# Mutating a nanobody against a clostridial DUF2325 protein

The starting design is a 113-residue nanobody (VHH) that sits against two helices and the neighbouring strand and loops of a DUF2325 domain-containing protein from Clostridia. Nothing here is measured in a laboratory: every structure and outcome is computed.

Target sequence: MSVVIIGGLDRMNSHYKNICKKHGCKSKVFTQPPANFQNQIGNPDLIVVFTKTVAHKMLDVATLKAQRTGTAIKYCHSSSSGALDEVLSEHLAC

Starting nanobody: DVQLQASGGGSVQAGGSLRLSCVASQNISNIPNLGWYRQVPGSQRERVALIVGRITEYAGSVEGRFTISRDNAKNSIYLQMNNLKPEDSAVYYCRALPGREYWGQGTQVTVSS

Modelled complex:
Amino acid sequence: MSVVIIGGLDRMNSHYKNICKKHGCKSKVFTQPPANFQNQIGNPDLIVVFTKTVAHKMLDVATLKAQRTGTAIKYCHSSSSGALDEVLSEHLAC
Amino acid sequence: DVQLQASGGGSVQAGGSLRLSCVASQNISNIPNLGWYRQVPGSQRERVALIVGRITEYAGSVEGRFTISRDNAKNSIYLQMNNLKPEDSAVYYCRALPGREYWGQGTQVTVSS
């Protein structure tokens, strides 16, 4: 399963990747907007958005992507390791 | 197209309250990103409050004082503004992102000392 994470803290990038790996997921993490984010977001199985910290333009791109393609999207206020762990656990249990 | 009609602005003393309303021309229950922005002349619009999914987010300067909400039955979003300060004076705009960006016409809020 592939997961794209947007928002969160720069210093947590490796922690987010490790949590995804623990759940058997491949991940891309965008804590800041890259050039060509529209293309780099790709077609993941899940988008996780850390809403408190996400740049507005990344939120808009992710929201439109999910809406147009039916990609699953989860919004999460907290960007902690525990919050991400809970989101992935809940999504995979379904 | 989504048409948005903002209302509820006005003049109020510092410490007062106002409730802004924004009525959409179509059902908002499926719109994933709704918000309120404000602009002082000469500055960029700044995000004040956001609803995305079940999450609400606020600018730090208004957190604890402003509450965004929606009423899907009335196709409306609201901004309850409490403990208003002179620096909250601005034109307030509602915004919807159902596939492309739509803005309301704005409603003026003026807070006097």

Numbering is sequential along each chain, with no antibody scheme. In the nanobody's CDR1, Pro32 rests on target Thr63 and Gln67, and Asn33 hydrogen-bonds to target Asp60. CDR2 covers target Thr51, Lys52, Tyr75 and His77. Framework Arg47 hydrogen-bonds to target His56, and CDR3 Arg95 forms a salt bridge with target Asp60.

Every mutation is in the nanobody. Each mutant is built on, and compared with, the best design so far, called the template.

## Pro32→Ser, Asn33→Tyr, Leu97→Ser

Pro32 meets target Thr63 and Gln67, while Asn33 and CDR3 Leu97 contact target Asp60. True or false: this mutant binds less tightly than the template?

Prediction: True, and it cannot be placed reliably. Two small polar serines may remove useful nonpolar surface, though the three effects cannot be separated.

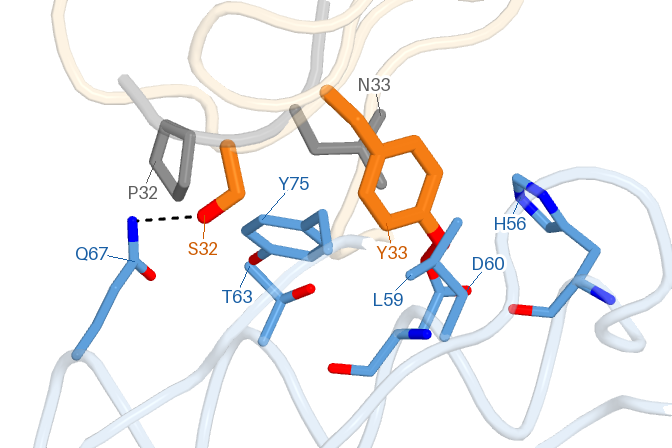
Asn33→Tyr and Pro32→Ser near target Asp60, Thr63 and Gln67, with old side chains gray, new ones orange and target residues blue. Each close-up shows one of several predicted models, with close polar atoms joined by dashes; only those that persist from model to model count as bonds in the text.

## Pro32→Val, Gly99→Leu

Pro32 lies against target Thr63 and Gln67, and CDR3 Gly99 grazes target Leu64, Gln67 and Arg68. Could these mutations cost the nanobody some grip?

Prediction: No, the modelled grip tightens, and this becomes the template. Val32 only brushes target Thr63 and Tyr75, and Leu99 finds no lasting partner. The gain may be indirect, since Asn33 now nestles against target Leu59 and Thr63.

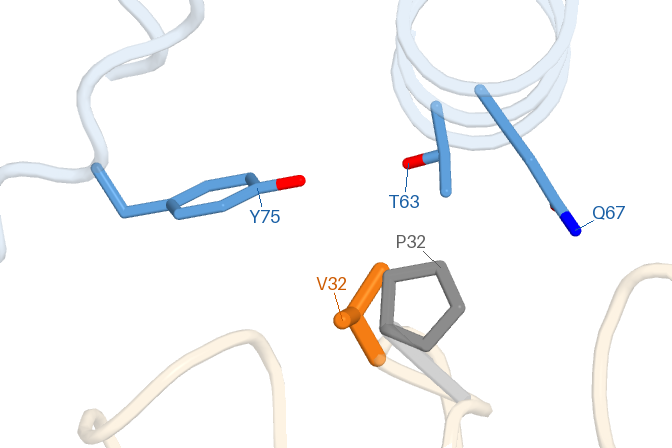
Pro32→Val beside target Thr63, Gln67 and Tyr75.

## Gly53→Ile, Ile55→Tyr

In CDR2, Gly53 skims target Tyr75, and Ile55 lies across target Thr51, Tyr75, Cys76 and His77. What do these larger residues do to binding?

Prediction: They greatly impair it, leaving no dependable binding arrangement. The added bulk may crowd the target's strand.

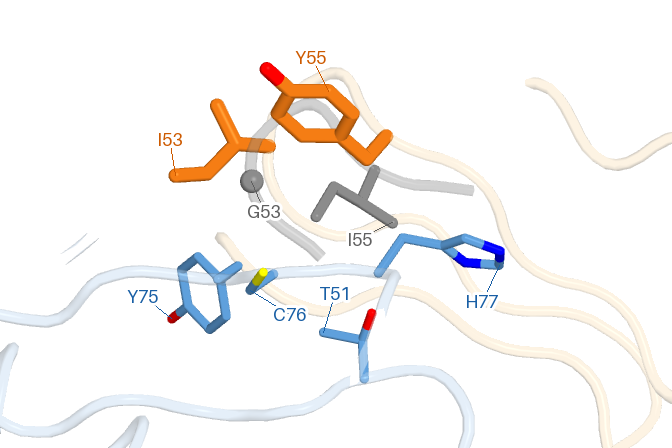
Ile55→Tyr and Gly53→Ile, overlaid on the template's pose, near target Thr51, Tyr75, Cys76 and His77.

## Leu50→Met, Glu57→Phe, Tyr58→Asp

In CDR2, Leu50 contacts target Leu59, and Tyr58 grazes target Lys52. Glu57 hydrogen-bonds to target Thr51, His77 and the Lys52 backbone. Is binding diminished in this mutant?

Prediction: Yes, severely, and its position is uncertain. Phenylalanine cannot supply the glutamate's hydrogen bonds, which is one likely cause.

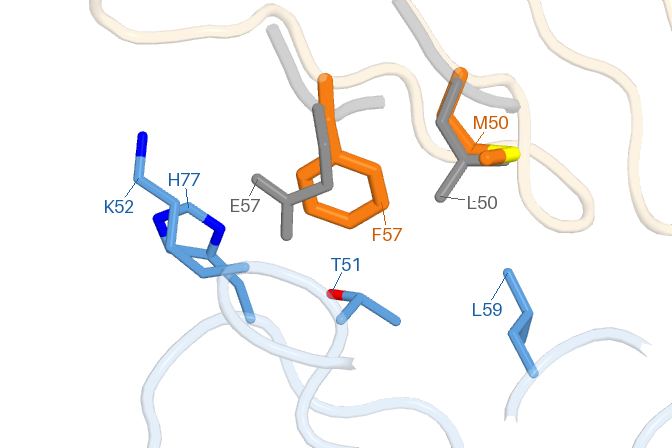
Glu57→Phe and Leu50→Met, overlaid on the template's pose, near target Thr51, Lys52, Leu59 and His77.

## Val52→Tyr, Glu57→Asn

CDR2 Val52 sits against target Thr51 and Tyr75, and Glu57 bonds to the target's Thr51, Lys52 and His77. What happens to binding if both are replaced?

Prediction: It decreases sharply, and no convincing complex emerges. Asparagine is polar but shorter and uncharged, and tyrosine may overfill the valine's space.

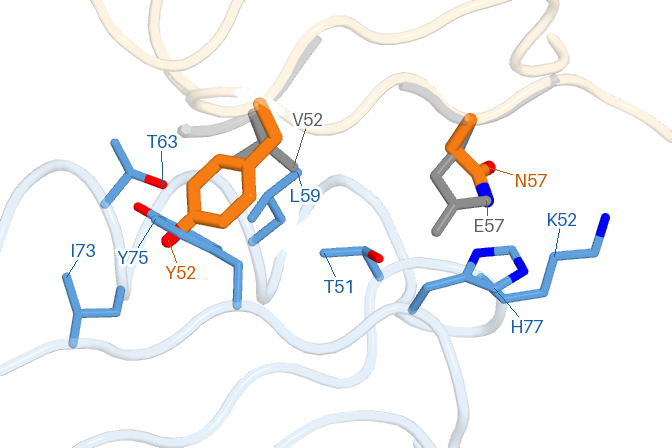
Val52→Tyr and Glu57→Asn, overlaid on the template's pose, near target Thr51, Lys52, Tyr75 and His77.

## Leu50→Phe, Glu101→Lys

Leu50 touches target Leu59, and CDR3 Glu101 forms a salt bridge with target Arg68 in this template. Is the pair beneficial, detrimental or neutral?

Prediction: Detrimental. Phe50 reaches both His56 and Leu59 on the target, but Lys101 has no stable partner. The charge reversal removes the salt bridge and may outweigh the extra contact.

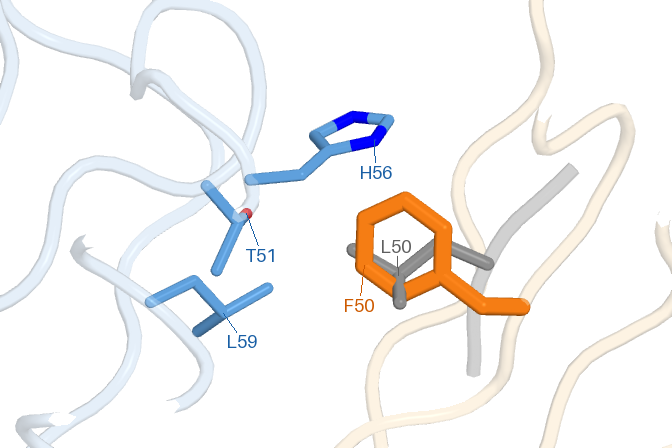
Leu50→Phe beside target Thr51, His56 and Leu59.

## Val32→His, Gly53→Ile, Leu97→Arg

Val32 and Gly53 lightly touch target Tyr75, and Leu97 leans on target Asp60. True or false: this mutant binds less tightly than the template?

Prediction: True, by a wide margin, with no reliable placement. Arginine might seem to suit Asp60, but the nanobody's Arg95 already supplies a countercharge. Ile53, shared with an earlier weak mutant, is also suspect.

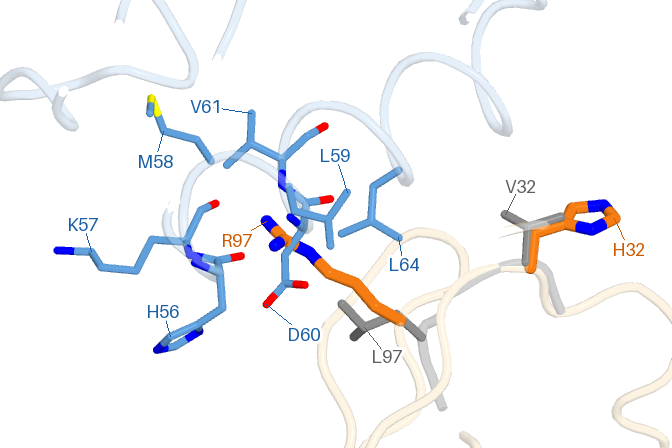
Leu97→Arg and Val32→His, overlaid on the template's pose, near target Leu59, Asp60, Val61 and Leu64.

## Gly53→Ile, Glu57→His

Gly53 just reaches target Tyr75, while Glu57 bonds to target Thr51, Lys52 and His77. Could this pair loosen the grip?

Prediction: Yes, greatly, and the docking is unresolved. A rigid histidine ring probably cannot mimic the two oxygens of a carboxylate, although Ile53 may also contribute.

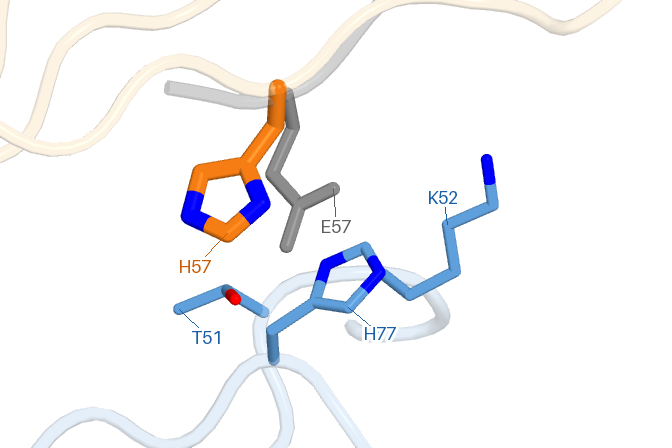
Glu57→His, overlaid on the template's pose, near target Thr51, Lys52 and His77.

## Val32→Ser, Glu57→Gln, Leu97→Arg

Val32 brushes target Thr63 and Tyr75, Glu57 holds target Thr51, Lys52 and His77, and Leu97 meets target Asp60. What does this combination do to binding?

Prediction: It badly impairs it, and no trustworthy fit appears. Glutamine keeps glutamate's shape, hinting that charge matters, but Arg97 or Ser32 could also be responsible.

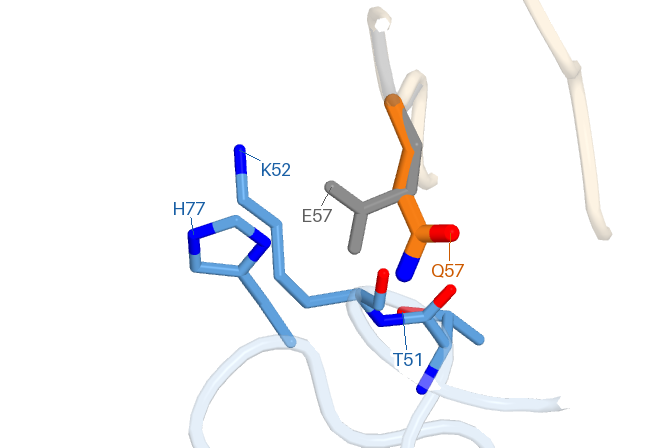
Glu57→Gln, overlaid on the template's pose, near target Thr51, Lys52 and His77.

## Val32→Trp, Leu97→His

Val32 has slight contact with target Thr63 and Tyr75, and Leu97 rests on target Asp60. Is binding diminished with rings at both positions?

Prediction: Yes, drastically, and the mutant's position is unclear. Tryptophan may be too large, or position 97 may prefer a nonpolar side chain.

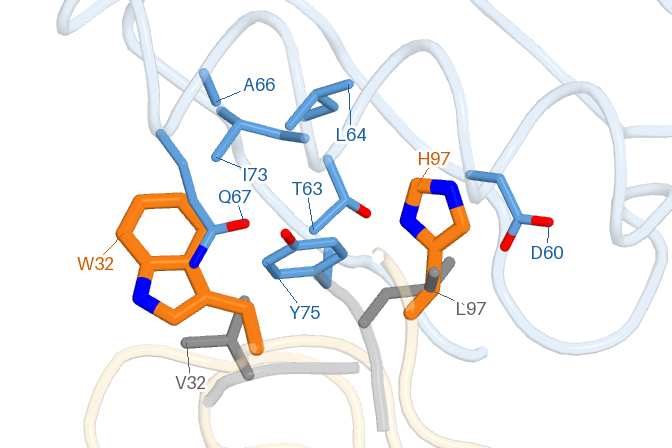
Val32→Trp and Leu97→His near target Asp60, Thr63, Leu64 and Tyr75.

## Leu97→Pro, Pro98→His

In CDR3, Leu97 contacts target Asp60, and Pro98 lies on target Leu64 and Gln67. What happens to binding with the proline shifted back one place?

Prediction: It increases, and this mutant becomes the template. Pro97 covers target Asp60 and Leu64, the His98 backbone hydrogen-bonds to Asp60, and Leu99 reaches target Val61. Removing Pro98 frees a backbone NH, which may help the loop settle despite losing Glu101's salt bridge.

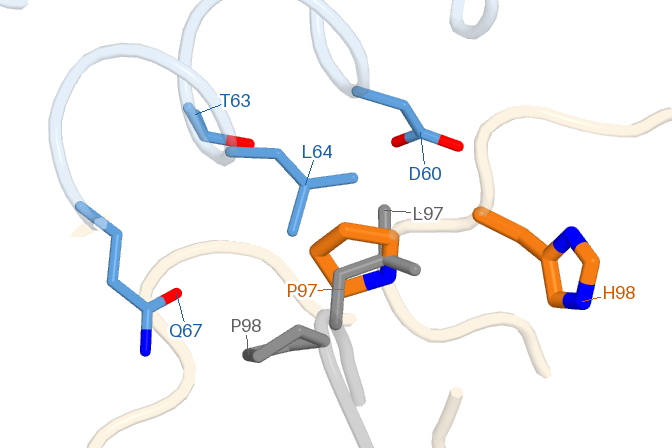
Leu97→Pro and Pro98→His beside target Asp60, Thr63, Leu64 and Gln67.

## Asn33→Tyr, Ile55→Val

Asn33 touches target Leu59 and hydrogen-bonds to target Thr63, while Ile55 covers target Tyr75 and Cys76. Are these mutations beneficial, detrimental or neutral?

Prediction: Strongly detrimental. Tyr33 spreads over target Leu59, Asp60 and Thr63 and hydrogen-bonds to Asp60, but Pro97 and His98 lose their hold on that aspartate. Val55 makes only glancing contacts. The tyrosine may be displacing CDR3.

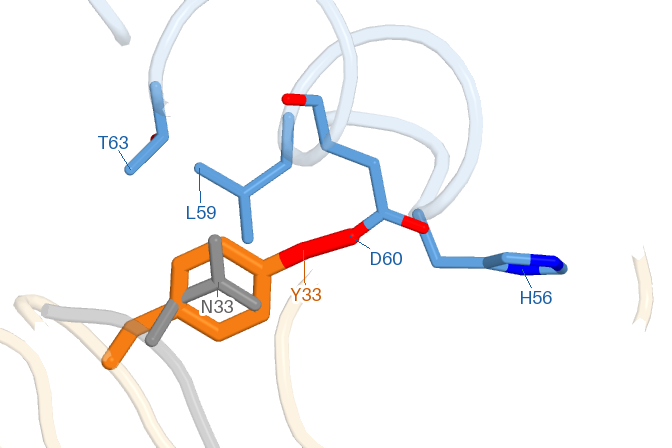
Asn33→Tyr beside target His56, Leu59, Asp60 and Thr63.

## Asn30→Arg, Pro97→Ile

CDR1 Asn30 grazes target Gln67, and Pro97 sits on target Asp60 and Leu64. True or false: this mutant binds less tightly than the template?

Prediction: False; modelled binding is roughly equal, so the template stays. The nanobody shifts, with Ile97 keeping both contacts and adding a backbone hydrogen bond to target Gln67. Arg30 has no consistent partner, and gains and losses elsewhere seem to cancel.

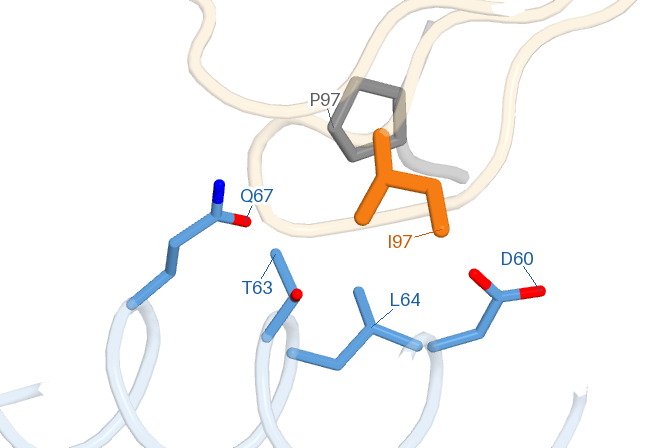
Pro97→Ile near target Asp60, Leu64 and Gln67, with the old nanobody overlaid on the new pose.

## Asn30→Ile, Glu57→Arg

Asn30 skims target Gln67, and Glu57 bonds to target Thr51, Lys52 and His77. Could these mutations cost some grip?

Prediction: Yes, a great deal, with no credible placement. Arginine's side chain donates hydrogen bonds where glutamate's accepts them, and its positive charge probably sits poorly near Lys52.

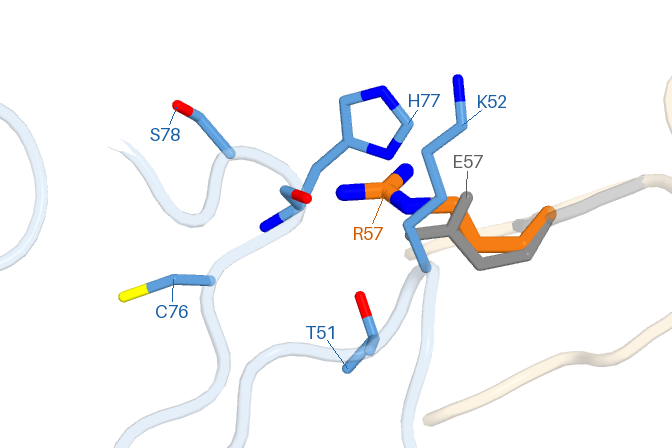
Glu57→Arg, overlaid on the template's pose, near target Thr51, Lys52 and His77.

## Glu57→Thr, Leu99→Pro

Glu57 holds target Thr51, Lys52 and His77, and Leu99 now lies against target Gln38, Val61 and Leu64. What does replacing them do to binding?

Prediction: It impairs it severely, leaving the complex ill-defined. Threonine is probably too short to span glutamate's partners, and proline may distort CDR3.

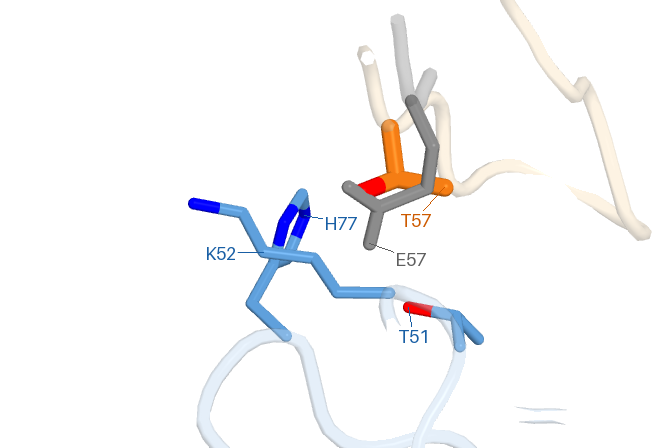
Glu57→Thr beside target Thr51, Lys52 and His77.

## Asn33→Tyr, Ile55→Val, Pro97→Ile

Asn33 contacts target Leu59 and Thr63, Ile55 target Tyr75 and Cys76, and Pro97 target Asp60 and Leu64. Is binding diminished when all three change?

Prediction: No, it is enhanced, and this becomes the template. In a shifted pose, Tyr33 rests on target Leu59, and Val55 fits against target Tyr75, Cys76 and His77. Ile97 keeps the proline's contacts, and its backbone and that of Leu99 hydrogen-bond to target Gln67.

Only Ile97 separates this from the much weaker Tyr33/Val55 mutant, so it makes the difference in that background. It may permit a pose in which Tyr33 no longer competes with CDR3 for Asp60.

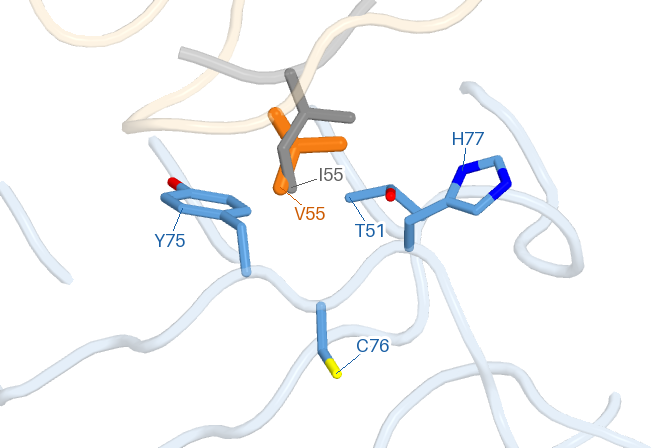
Ile55→Val beside target Thr51, Tyr75, Cys76 and His77.

## Tyr33→Leu, Gly53→Phe

Tyr33 lies on target Leu59, and Gly53 brushes target Tyr75. What happens to binding if both are exchanged?

Prediction: It falls steeply. Leu33 keeps the Leu59 contact and Phe53 presses against Tyr75, but Leu50, Val55 and Leu99 lose touch with target Leu59, Cys76 and Arg68, respectively. The new ring may wedge the surfaces apart.

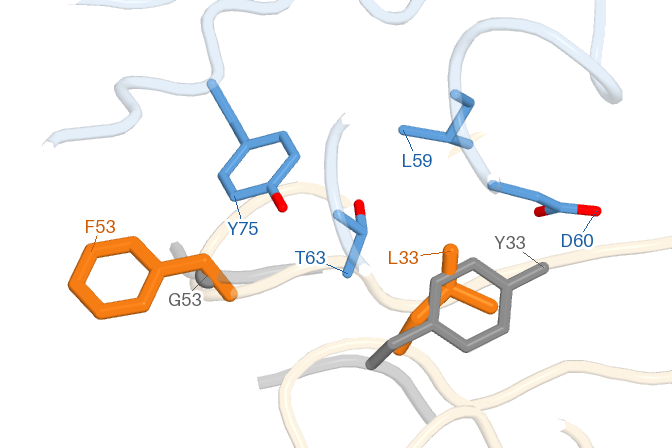
Tyr33→Leu and Gly53→Phe near target Leu59, Thr63 and Tyr75.

## Leu50→Ile, Gly53→Ala, Glu57→Tyr

Leu50 meets target Leu59, Gly53 grazes target Tyr75, and Glu57 bonds to target Thr51, Lys52 and His77. Is this set beneficial, detrimental or neutral?

Prediction: Highly detrimental, with no dependable pose. Losing the carboxylate is the likeliest cause, though even alanine might strain the loop at position 53.

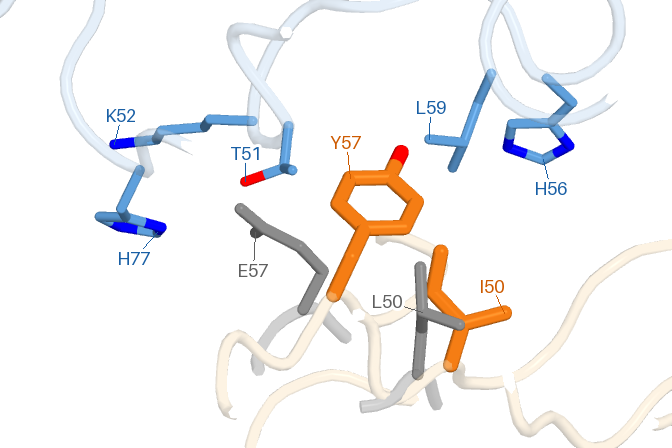
Glu57→Tyr and Leu50→Ile, overlaid on the template's pose, near target Thr51, Lys52, Leu59 and His77.

## What this target wants from a binder

The best design carries Pro32→Val, Asn33→Tyr, Ile55→Val, Leu97→Ile, Pro98→His and Gly99→Leu. It is predicted to bind far better than the start, through a confidently modelled interface.

Final nanobody: DVQLQASGGGSVQAGGSLRLSCVASQNISNIVYLGWYRQVPGSQRERVALIVGRVTEYAGSVEGRFTISRDNAKNSIYLQMNNLKPEDSAVYYCRAIHLREYWGQGTQVTVSS

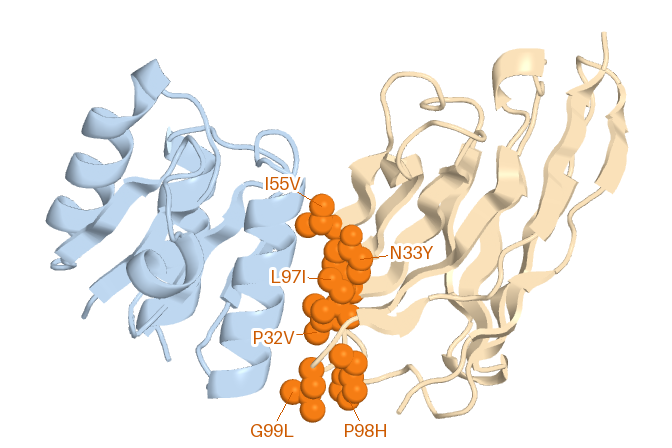
The final complex, with the target pale blue, the nanobody pale orange and side chains that differ from the start as orange spheres.

The predictions favor keeping three charged nanobody residues: Glu57 against target Thr51, Lys52 and His77, Arg95 against target Asp60, and Arg47 against target His56. The arginines are never varied, so their case rests on contacts alone.

Around these, the predictions favor compact valines at nanobody positions 32, 52 and 55 against target Tyr75, with Leu50 and Tyr33 on target Leu59. Position 97 does best when nonpolar and resting on target Leu64. Tyr33 and Val55 are favored only alongside Ile97, whose backbone joins that of Leu99 in bonding to target Gln67.

The predictions argue against replacing Glu57, adding a side chain at Gly53, putting large rings at 32, 52 or 55, and using polar or charged residues at 97. Every such mutant fares worse, but each carries other mutations too, so these are recurring or suggestive patterns rather than isolated effects.